# Exploring mutations in a nanobody against shikimate kinase

Target, shikimate kinase from Syntrophobacteraceae: MKKGKIALIGFRATGKSLVGKILAMKTHWPLVDMDKELIASLGQDIDSYVRTYGWESFREAESKLLHALAERERLVVSTGGGVIERTVNREKLKEQFFVVWLRASPETIHARLLQDPETGANRPPLTHLPMENEIEEVLRRRAPLYEEIADLILDTDDASPEELVSRIILSAASS

Starting binder, a 113-residue nanobody (VHH): DVQLVESGGGLVQPGGSLRLSCAASESGFDVYSMAWYRQGPGEQRELVAVIAWDGGTRYADSVKGRFTISRDNAKNMVYLLMSNLRPEDTAVYYCNRVDSGPWGQGTQVTVSS

Every structure and binding outcome described here was predicted by computation, and none came from an experiment. Residues are numbered sequentially along each chain, without an antibody numbering scheme.

The target site included helical residues K36, E37, A40 to L42, K64, L65, A68 and L69, with neighboring strands and loops such as those carrying P30, G43 and R72. In the starting model, binder D30 and R97 formed salt bridges with target R72 and E37, respectively. Binder S33 hydrogen-bonded to target E37, while binder V31 and W53 supplied hydrophobic packing. Each variant was built on and compared with the baseline, the best design up to that point.

## 1. Y32F and R58N

Binder Y32, in CDR1, only grazed target P30, L31, V32 and E37. Binder R58, in CDR2, hydrogen-bonded to the backbone of target A40 and lay against G43.

With Y32F and R58N, predicted affinity was about the same, so the baseline stayed. F32 packed against target P30 and V32, while N58 kept the backbone bond but lost G43. A small gain and a small loss may have canceled.

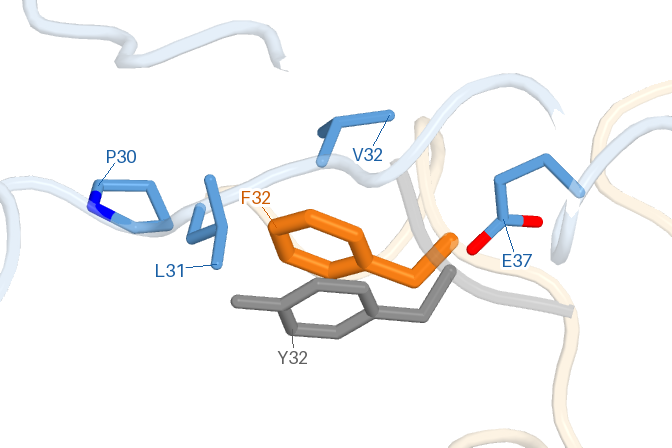
Y32F beside target P30, L31, V32 and E37, with the old side chain gray, the new one orange and target residues blue. Only one of the repeated predictions is pictured each time, with dashes for its possible hydrogen bonds; the text counts only contacts that most of the models share.

## 2. G28A and Y32V

Both mutations lay in CDR1, where G28 brushed target P30 and R72, and Y32 made only its glancing contacts.

The pair made the binder bind better in the prediction and became the baseline. A28 packed against target P30, and binder V32 against target E37. Binder S27 gained a backbone hydrogen bond with target R72, and binder D30 added packing there. The added methyl and the smaller residue at 32 may together have seated the loop more closely.

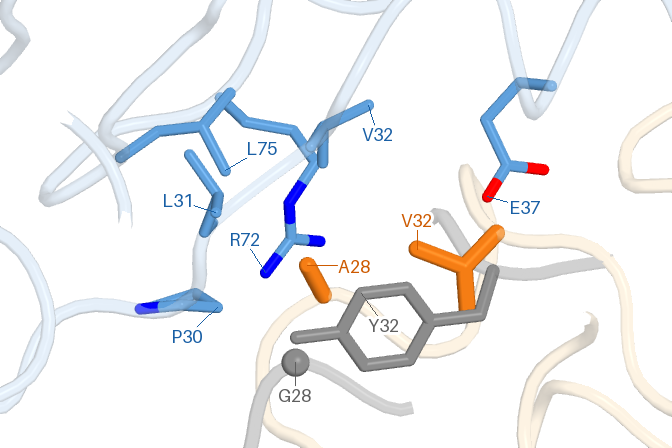
Y32V and G28A with target P30, L31, V32, E37, R72 and L75.

## 3. V32H and W53H

Binder V32 rested on target E37, and W53, in CDR2, spread across target K64, L65 and A68.

Placing histidine at both positions was computed to be unfavorable, and the baseline stood. H32 made only faint contacts, and H53 retained just target L65. Binder R97 also lost its salt bridge to target E37 and its bond to the L31 backbone. A smaller, more polar ring probably covered the helix less well than tryptophan.

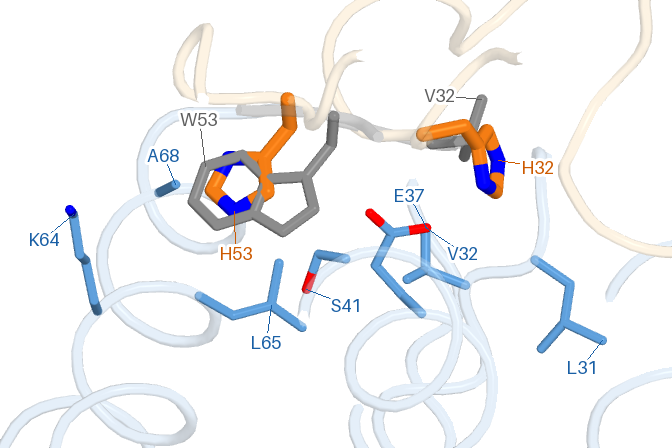
W53H and V32H with target L31, V32, E37, K64, L65 and A68.

## 4. E26Y and V32I

In CDR1, E26 lay at the fringe of target P30, while V32 packed against target E37.

The E26Y/V32I variant was expected to bind about as strongly and was not adopted. Y26 found no stable partner, I32 merely skimmed target P30 and E37, and binder A28 lost its packing on P30. These light contacts apparently mattered little here.

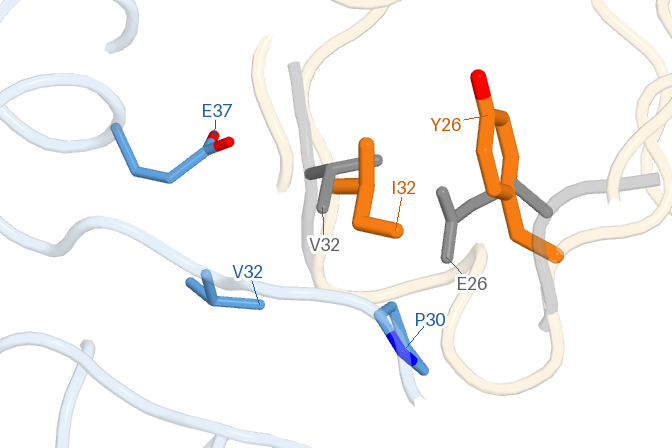
V32I and E26Y with target P30, V32 and E37.

## 5. G56K and R58H

In CDR2, G56 had no consistent partner, while R58 bonded to the backbone of target A40 and leaned on G43.

Predicted affinity improved with G56K and R58H, and both were carried forward. H58 hydrogen-bonded to the backbone of target A40, S41 and G43 while still packing against G43. K56 only brushed target S41, but binder D54 gained a hydrogen bond to it. Helix ends expose backbone groups, which the compact histidine may have suited, though its effect was not separated from the lysine's.

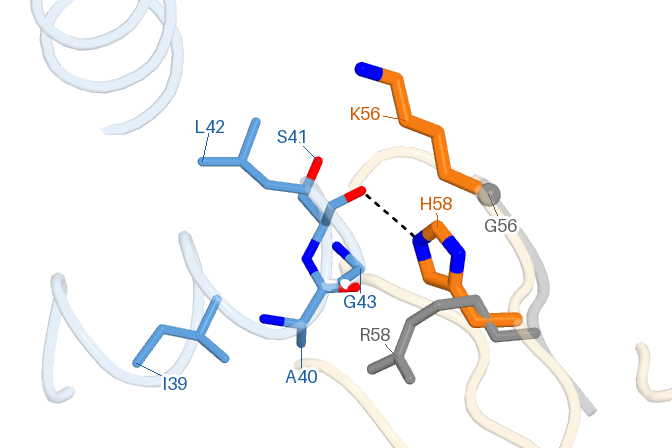
R58H and G56K with target I39, A40, S41, L42 and G43.

## 6. A52L and H58R

Binder A52, in CDR2, sat against target A40 and S41, beside the backbone stretch bonded by H58.

A52L with H58R made modelled binding far worse, and the pair was discarded. L52 touched the same residues as alanine, while R58 lost the bond to target G43 but added packing on L42. Binder V98 gained contact with target A40, yet the binder's D54 bond to S41 and R97 salt bridge to E37 disappeared. Extra bulk may have pushed the surfaces out of alignment.

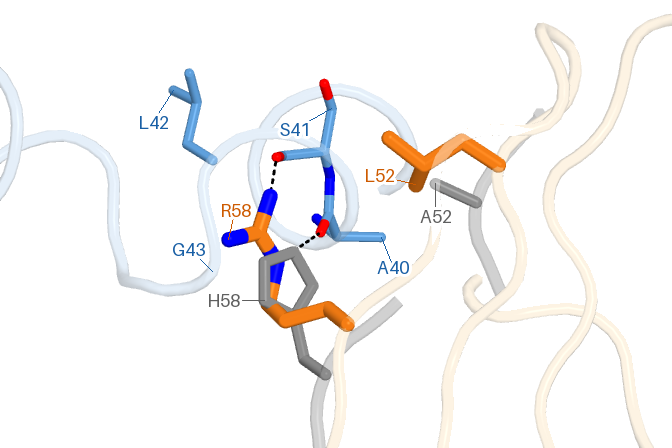
H58R and A52L with target A40, S41, L42 and G43.

## 7. K56S and D99P

Binder K56 lightly touched target S41, and D99, in CDR3, lightly touched target K36.

The combination of K56S and D99P was predicted to be strongly unfavorable, leaving the baseline in place. Both new residues packed against those same partners, but binder D54 lost its bond to target S41. That loss, proline's backbone constraint or the removal of a negative charge near K36 could have outweighed the closer packing.

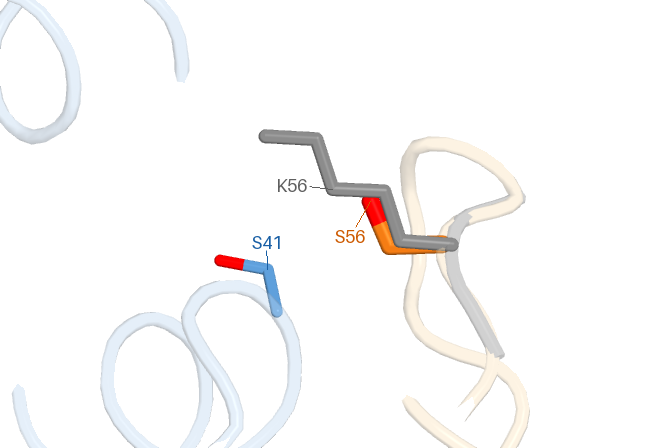
K56S beside target S41.

## 8. S27E and W53M

Binder S27, in CDR1, shared a backbone hydrogen bond with target R72. W53 now covered target E37 as well as K64, L65 and A68.

The S27E/W53M variant was expected to bind much less strongly and was dropped. E27 traded the R72 bond for a salt bridge with target R74, and M53 reached only L65. Methionine is hydrophobic, but it probably could not replace the broad, flat face of tryptophan.

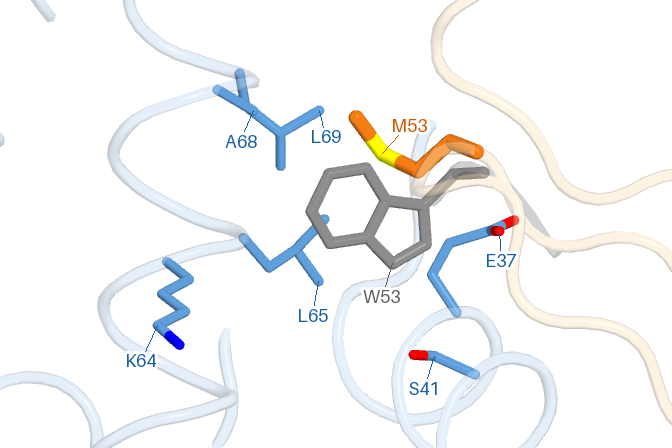
W53M with target E37, S41, K64, L65, A68 and L69.

## 9. K56I and H58R

These mutations replaced binder K56, at the edge of target S41, and H58, bonded to the backbone of target A40, S41 and G43.

Computed affinity diminished, so the baseline held. I56 remained peripheral, and R58 bonded to the backbone of target A40, S41 and L42. With such similar contacts, the cause was unclear.

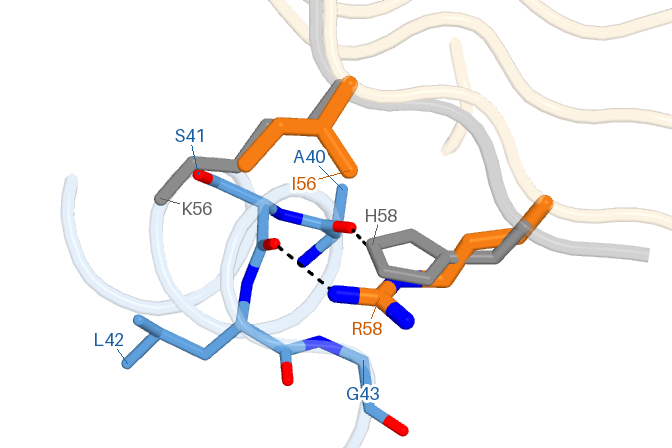
H58R and K56I with target A40, S41, L42 and G43.

## 10. E26P and R97F

Binder E26 grazed target P30. R97, in CDR3, paired with target E37 and hydrogen-bonded to the L31 backbone.

E26P with R97F weakened predicted binding and was not kept. Neither new residue held a target contact. Binder V98 gained packing on target A40, but binder D99 came close to the like-charged target D33. Phenylalanine offers neither charge nor a side-chain hydrogen-bond donor, which likely accounted for much of the decline.

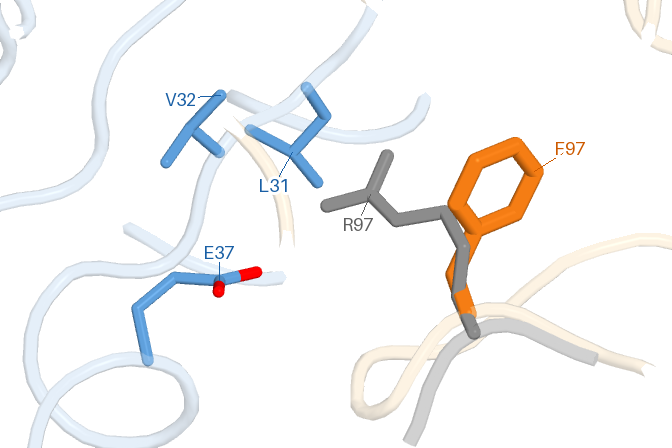
R97F with target L31, V32 and E37.

## 11. W53L and K56S

Binder W53 lay across target E37, K64, L65 and A68, while K56 skimmed target S41.

The model rated W53L with K56S as highly unfavorable, and the baseline remained. L53 scarcely reached target L65. S56 bonded to the backbone of target S41 and binder V98 packed against A40, but binder D54 again lost its S41 bond. Reduced coverage at position 53 was a plausible cause, although K56S had also appeared in another much weaker variant.

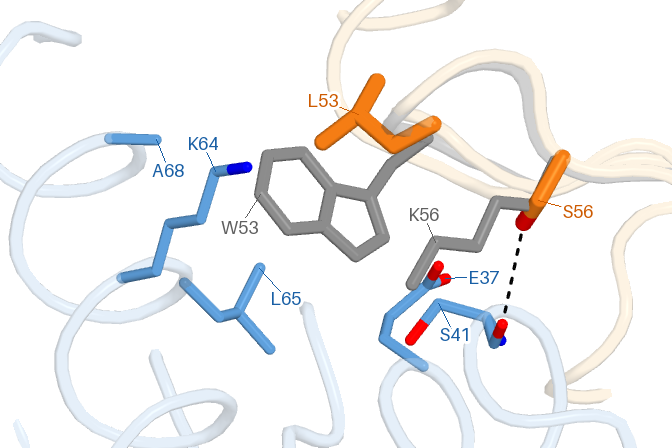
W53L and K56S with target E37, S41, K64, L65 and A68.

## 12. V31A and S33E

In CDR1, V31 packed against target L69 and R72, and S33 formed hydrogen bonds with target E37, including one through the backbone.

The V31A/S33E variant was predicted to bind far less strongly and was set aside. It could not be placed reliably on the target, so its contacts were unknown. Alanine may have left a gap, and glutamate may have been repelled by E37.

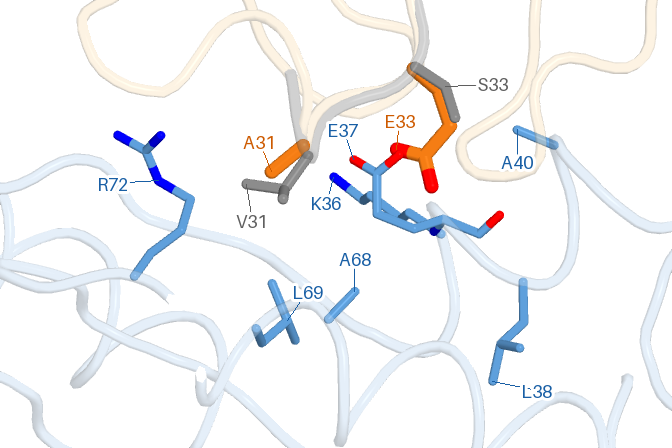
V31A and S33E laid onto the earlier design's pose, with target K36, E37, L38, A40, A68, L69 and R72.

## 13. A52I and R97K

Binder A52 fitted against target A40 and S41, while R97 linked target E37 and the L31 backbone.

Predicted affinity fell sharply with A52I and R97K, and neither was retained. Again, no trustworthy binding pose emerged. Isoleucine may have been too bulky, as suspected for leucine, while lysine keeps arginine's charge but lacks its branched set of hydrogen-bond donors.

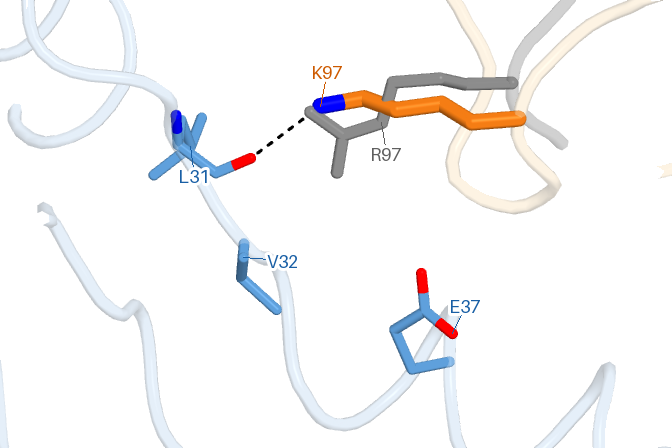
R97K with target L31, V32 and E37.

## 14. T57I and G101E

Neither binder T57, in CDR2, nor G101, in CDR3, had a lasting target contact.

T57I with G101E improved modelled binding, and this variant became the baseline. The new residues also stayed clear of the target. However, binder V98 packed against target A40, and binder D99 gained a backbone hydrogen bond with target K36. The benefit was probably indirect, perhaps through a change in CDR3 shape.

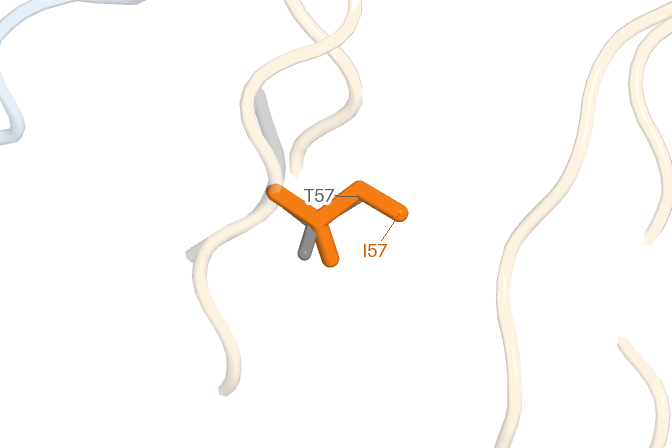
T57I, with no target residue close enough to be drawn.

## 15. A28L and D54E

Binder A28 rested against target P30, and D54, in CDR2, hydrogen-bonded to target S41.

Lengthening both side chains was computed to be very unfavorable, so the baseline was kept. L28 reached target P30, R72 and L75, E54 still bonded to S41, and binder V32 packed against E37. Yet binder A52 and H58 lost their hold on target A40, and W53 lost E37. The longer residues may have displaced CDR2.

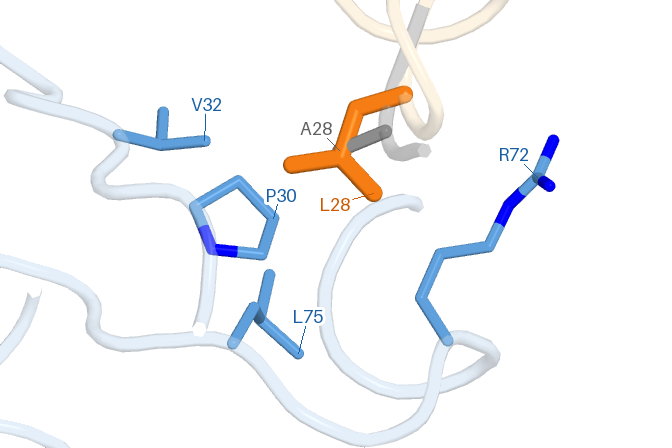
A28L with target P30, V32, R72 and L75.

## 16. V32P and D54Q

Binder V32 by now only brushed target V32 and E37, while D54 held its bond to target S41.

The V32P/D54Q variant was expected to bind much more weakly and was not adopted. P32 grazed target E37, and Q54 left S41 for a faint contact with K64. Binder A28 lost target P30, and both W53 packing and the R97 salt bridge at target E37 vanished. Proline may have distorted CDR1, compounding the lost S41 bond.

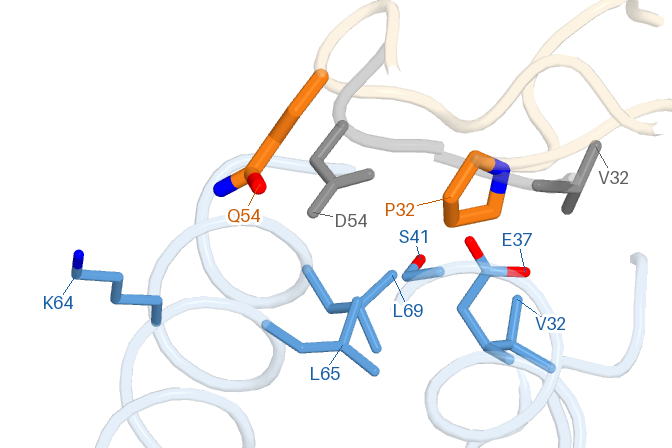
V32P and D54Q with target V32, E37, S41, K64, L65 and L69.

## The resulting design

The best design was variant 14, carrying G28A, Y32V, G56K, T57I, R58H and G101E. Its interface was modelled with confidence, and it was predicted to bind far better than the starting nanobody.

Final sequence: DVQLVESGGGLVQPGGSLRLSCAASESAFDVVSMAWYRQGPGEQRELVAVIAWDGKIHYADSVKGRFTISRDNAKNMVYLLMSNLRPEDTAVYYCNRVDSEPWGQGTQVTVSS

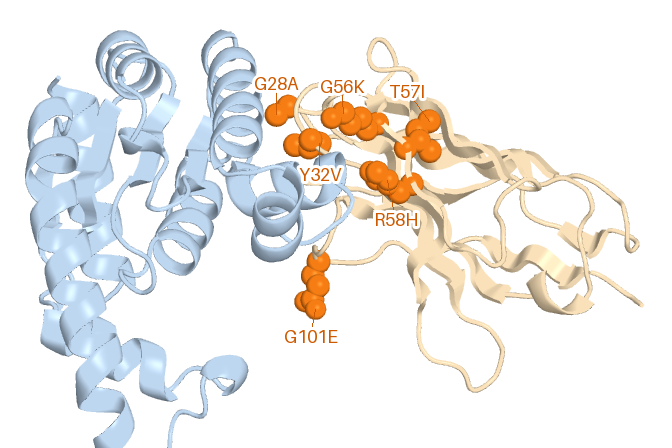
The whole final complex, with the target pale blue, the binder pale orange and side chains that differ from the start shown as orange spheres.

## What the target favors

Because mutations came in pairs, preferences at single positions remain inferences. The predictions favored a broad aromatic at binder position 53, with tryptophan covering target E37, K64, L65 and A68. They also favored arginine at 97 and serine at 33 as partners for target E37. Near target R72, the best design kept D30 for a salt bridge and V31 for hydrophobic packing.

Around target A40 to G43, the predictions favored a small alanine at binder position 52, a short aspartate at 54 and hydrogen-bonding histidine at 58, accompanied by lysine at 56. Binder A28 against target P30, V98 against A40 and D99 beside K36 completed the interface, while position 32 tolerated several hydrophobic residues.

The predictions argued against shrinking binder W53, enlarging A52 or D54, replacing R97 or placing an acid next to target E37. New contacts seldom appeared to make up for disturbing these central ones.